The target is a DUF1801 domain-containing protein. Its site combines a helical stretch, the adjoining loop and a neighbouring acidic helix, and facing it is a 92-residue helical minibinder.

Target sequence: MKTDLIEIFQTIRASLQPYATLGFDNRTNSETIYDLWSNKNVEIDGTKRNELFFCSISIESDSVHLHIFPNDSNSDLKTVVADELGKLQTEDGVIKIQSLDDSLMEQIESAISASYKLYKERGWVV

Starting binder sequence: RRRRLLRALRRLRRRQRRYLELFRAVPHGAPFAPLLEGDPAAWSDAEILAAIDAYLAGRPDLDPGRRERVRRQAFDYFRQHRRQFRRIQAAL

All structures and binding effects here are computed, and none has been tested at the bench. Every edit is to the binder, and each mutant is compared with the reference, the best design up to that point.

Q: Is predicted binding worse or better with Q73→D + A74→M?

A: Neither; it is about unchanged, and the start remains the reference. On binder helix 4, D73 keeps the hydrogen bond to target Y34 but trades those to Q17 and N26 for one to N29. M74 reaches target P18 and T21, where alanine only grazes T21. The edits could be individually neutral or could offset each other.

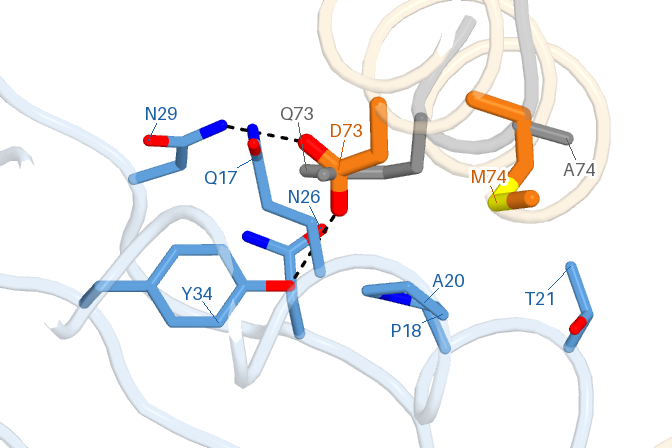
Q73→D + A74→M, with old side chains in gray, new ones in orange and target residues, including Q17, P18, T21 and Y34, in blue. Here and below, any dashes link polar atoms that lie close in one sampled model; only those that persist from model to model count as bonds in the text.

Q: If we swap in A74→L, does the modelled binder hold on any differently?

A: Yes, it loses much of its hold. Alanine sits right beside target T21, and with leucine no reliable binding arrangement emerges. Its branched shape may fit poorly, since size alone would not explain why methionine is tolerated alongside D73.

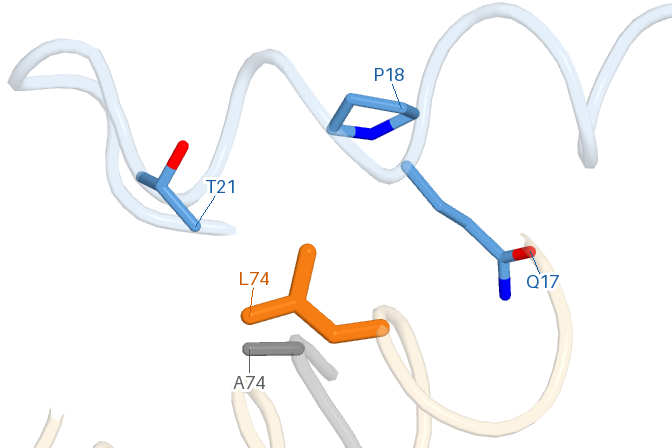
A74→L beside target Q17, P18 and T21.

Q: Is predicted binding impaired by A74→N?

A: Yes, impaired, and the binder's placement is again uncertain. A polar amide may be hard to satisfy in the space next to target T21, so alanine stays.

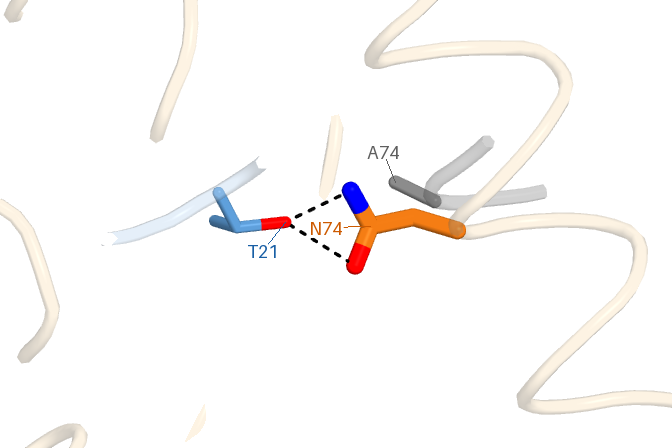
A74→N next to target T21.

Q: If the binder carried L22→V, would its predicted binding get stronger?

A: No, it would weaken sharply. From helix 1, binder L22 nestles against target Y19, L22 and Y116, while the mutant finds no convincing fit. Valine is also hydrophobic, but probably too short to reach this patch.

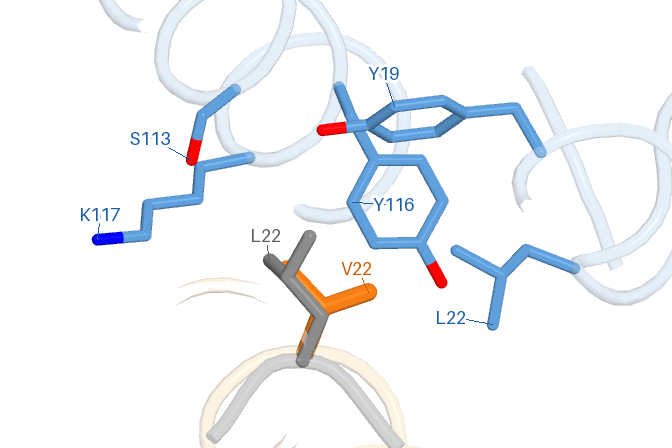
Binder L22→V facing target Y19, L22 and Y116.

Q: Could you say whether Q80→Y is a favourable change for binding?

A: Yes, it is predicted to be highly favourable, and this mutant becomes the reference. Glutamine on helix 4 only skims target A14 and Q17, whereas tyrosine rests against A14, plausibly burying that small nonpolar side chain under its ring. Binder R15 also gains close contact with target E109.

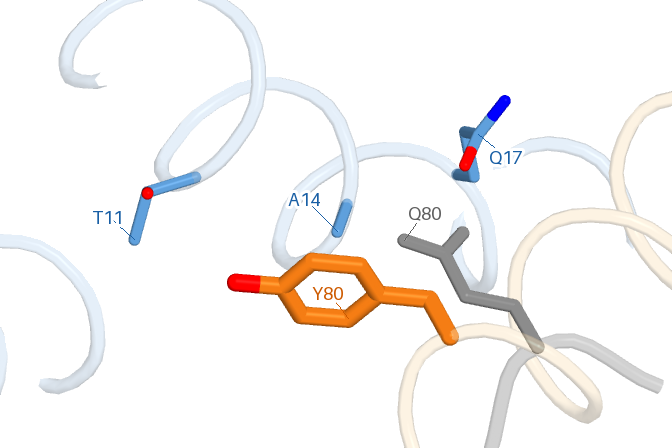
Q80→Y near target T11, A14 and Q17.

Q: Is predicted binding worse or better with F32→S?

A: Much worse. F32, on binder helix 2, leans on target T21, and with serine the complex has no dependable arrangement. A small polar group likely cannot replace that nonpolar contact.

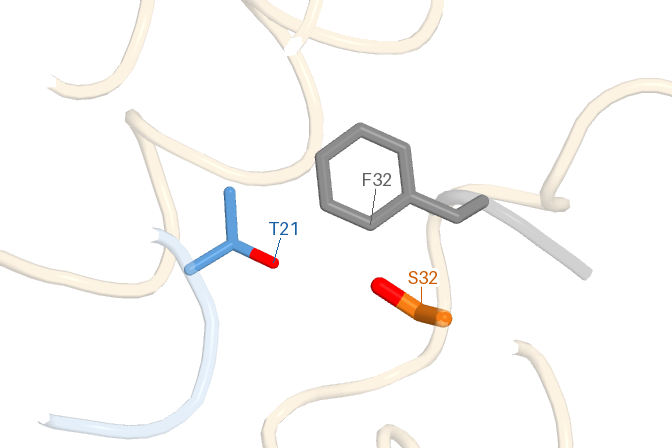
F32→S near target T21, with the mutant laid onto the reference's pose.

Q: With F23→V swapped in, does the modelled binder hold on any differently?

A: Yes, it holds on better, and V23 joins the reference. Phenylalanine on helix 1 presses against target T21 and L22, while valine merely brushes the latter. Binder Y19 shifts its hydrogen bond from the target's S15 backbone to T21, and binder R15 loses packing against target E109. Less bulk may let the helix settle differently, though the contacts alone do not explain the gain.

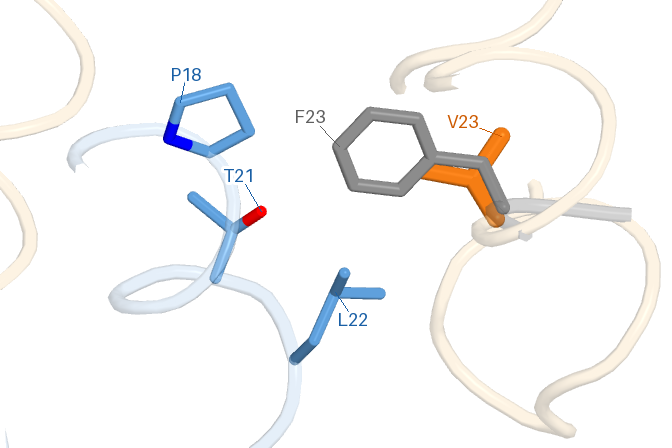
F23→V beside target P18, T21 and L22.

Q: Is predicted binding impaired by R69→M?

A: No, it's preserved, and the reference keeps R69. Methionine on helix 4 replaces a salt bridge to target D25 with packing against D25 and N26. Hydrogen bonds from binder R66 to the target's G23 backbone and from binder Q73 to target N26 also go, so these polar links seem replaceable.

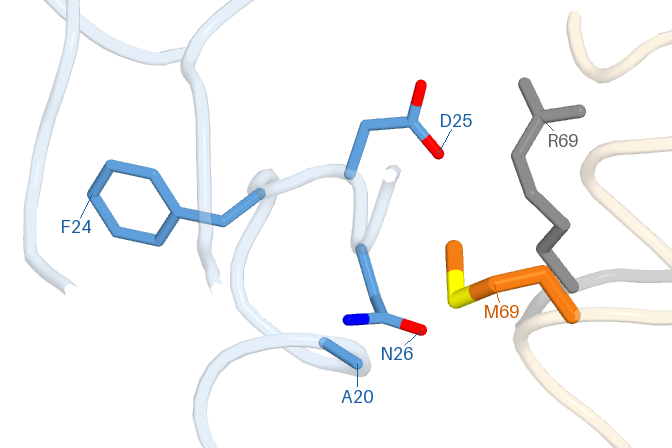
R69→M alongside target F24, D25 and N26.

Q: If the binder carried Y19→Q, would its predicted binding get stronger?

A: No, it would weaken greatly. Binder Y19, on helix 1, lies against target P18 and hydrogen-bonds to T21, but the mutant cannot be placed with confidence. Glutamine can form hydrogen bonds too, which points to the missing ring.

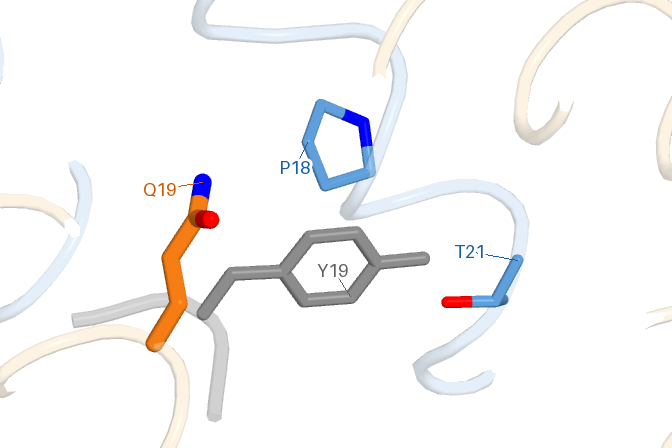
Binder Y19→Q beside target P18 and T21.

Q: Would you call R15→Y a favourable change for binding?

A: It is predicted to be neutral, so R15 stays. Arginine on helix 1 touches target S15 and forms a salt bridge with E109. Tyrosine instead lies along E109 and hydrogen-bonds to target E106, while binder R18 loses its packing against E109. It looks like an even trade.

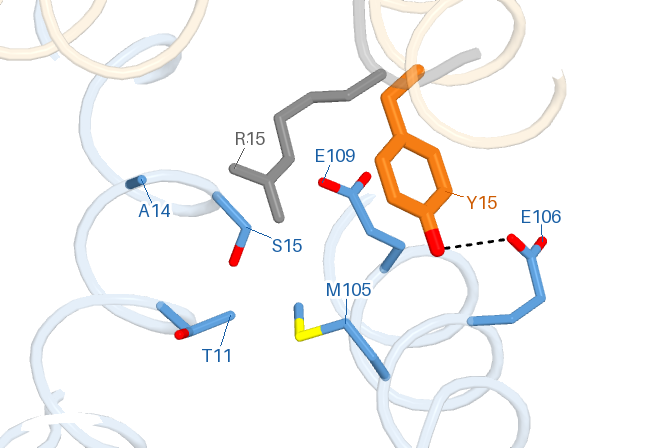
R15→Y among target S15, E106 and E109.

Q: Is predicted binding worse or better with F32→R?

A: Far worse. The contact with target T21 disappears, arginine finds no lasting partner, and binder R18 loses a salt bridge to target E106. Together with serine, this suggests that position 32 needs hydrophobic character as well as size.

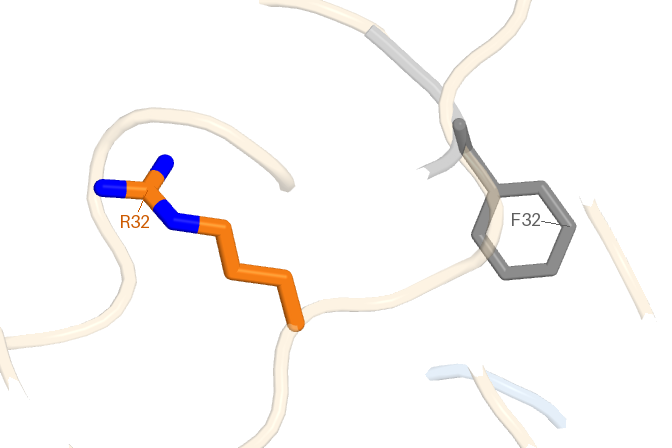
F32→R, with the reference binder laid onto the mutant's pose.

Q: If we swap in F32→Y, does the modelled binder hold on any differently?

A: Not really, and the reference stands. Tyrosine keeps the ring against target T21, hydrogen-bonds to its backbone and reaches target L22. Binder H28 also meets target V126, among other shifts, yet the extra contacts bring no clear benefit.

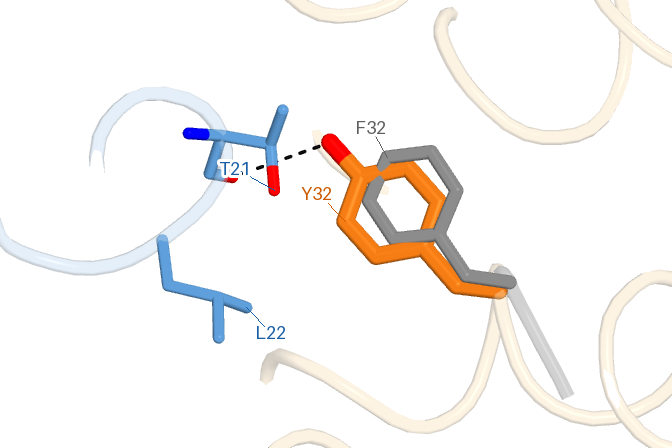
F32→Y beside target T21 and L22.

Q: Is predicted binding impaired by F32→L + Q73→D?

A: Not at all; it's enhanced, and both edits enter the reference. Leucine preserves the nonpolar contact with target T21. Aspartate keeps hydrogen bonds to target Q17 and Y34, switches another from N26 to N29, and sits against Q17 rather than A20. Nearby, binder R69 gains contact with target N26, while binder R18 lets go of target E106 and E109. Neither edit is tested alone, so the credit belongs to the pair.

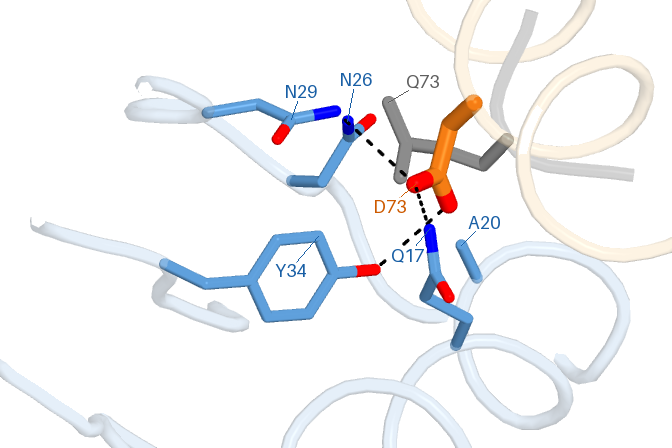
Q73→D among target Q17, N26, N29 and Y34.

Q: If the binder carried Y19→F + D73→N, would its predicted binding get stronger?

A: No, it would stay about the same, and neither edit is kept. F19 still covers target P18 but cannot hydrogen-bond to T21. N73 bonds to target Y34 and the Q17 backbone, giving up N29. The tyrosine hydroxyl appears dispensable, although the second edit could mask a cost.

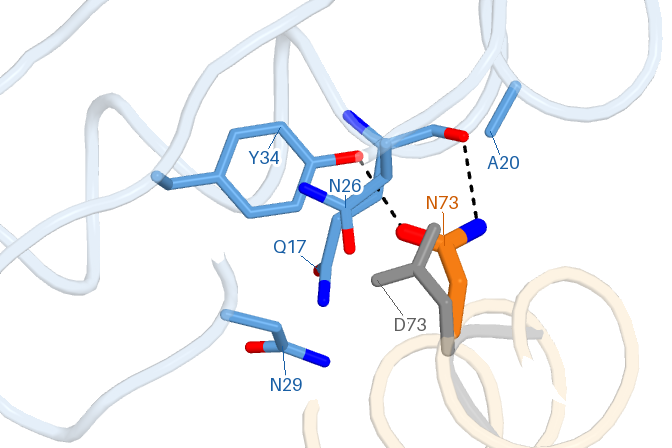
D73→N among target Q17, A20, N29 and Y34.

Q: Could you say whether Y19→M is favourable for binding?

A: No, it is predicted to be very unfavourable. Methionine touches target P18 and Y19, but the hydrogen bond to T21 goes. Helix 1 gains contacts with target S113 and K117 as helix 4 loses them with N26 and N29. A flat ring against the proline may be what seats the binder, which would fit the glutamine and phenylalanine mutants too.

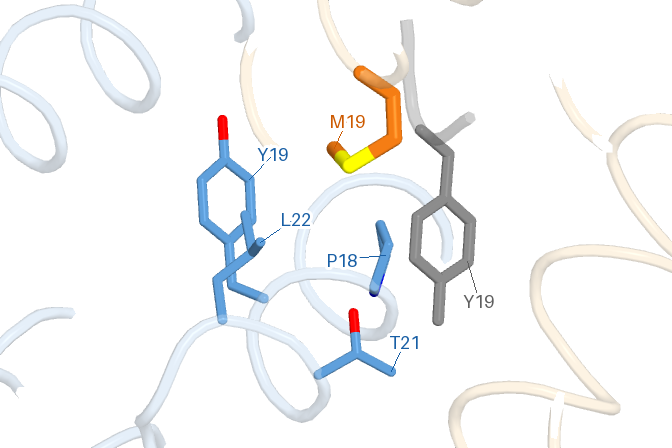
Binder Y19→M near target P18, Y19 and T21.

Q: Is predicted binding worse or better with Y55→Q?

A: Neither, so the reference retains Y55. On binder helix 3, glutamine keeps the hydrogen bond to the target's T21 backbone without the ring's packing, and binder R66 trades its bond to target G23 for a salt bridge with D25. Here the ring seems optional.

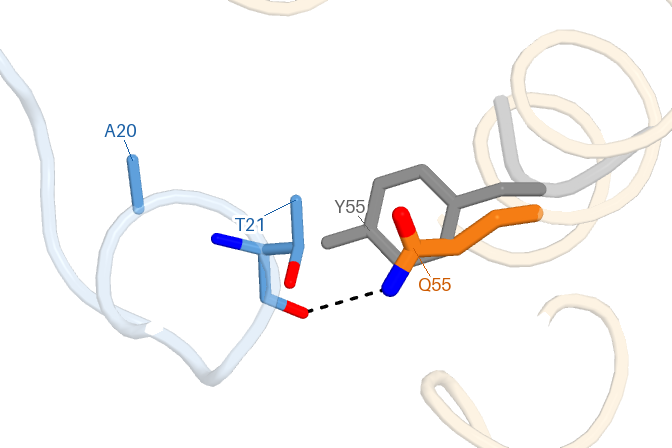
Y55→Q beside target A20 and T21.

The best design overall carries F23→V + F32→L + Q73→D + Q80→Y. Its interface is modelled with confidence, and it is predicted to bind far better than the start.

Final binder sequence: RRRRLLRALRRLRRRQRRYLELVRAVPHGAPLAPLLEGDPAAWSDAEILAAIDAYLAGRPDLDPGRRERVRRDAFDYFRYHRRQFRRIQAAL

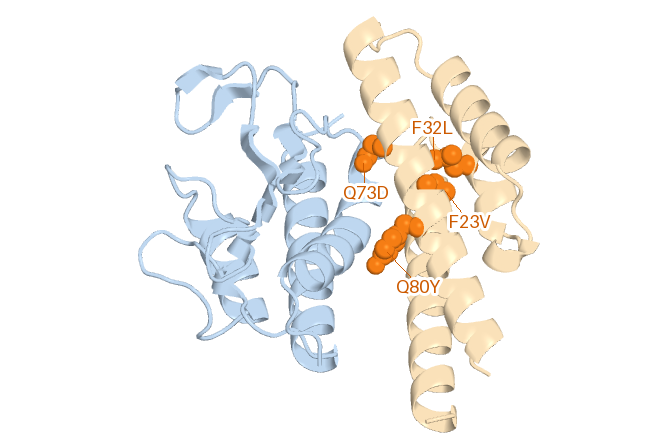
The final complex, with the target in pale blue, the binder in pale orange and side chains that differ from the start as orange spheres.

So what does this target want? The predictions favour nonpolar cover over its stretch from A14 to L22. On the binder, that means tyrosine at 80 against target A14, an aromatic ring at 19 against target P18, and leucine at 22 reaching target Y19, L22 and Y116. Position 32 needs leucine or an aromatic ring against target T21, while valine is preferred to phenylalanine at 23.

The polar surroundings allow more choice. Helix 1 arginines pair with target D102, E106 and E109, and binder position 73 hydrogen-bonds around target Q17 and Y34, with aspartate favoured in combination with L32. Binder positions 15, 55 and 69 each accept a substitute that keeps contact with the same part of the target. The predictions argue against shortening binder L22, removing the ring at 19, putting serine or arginine at 32, and replacing A74 with leucine or asparagine.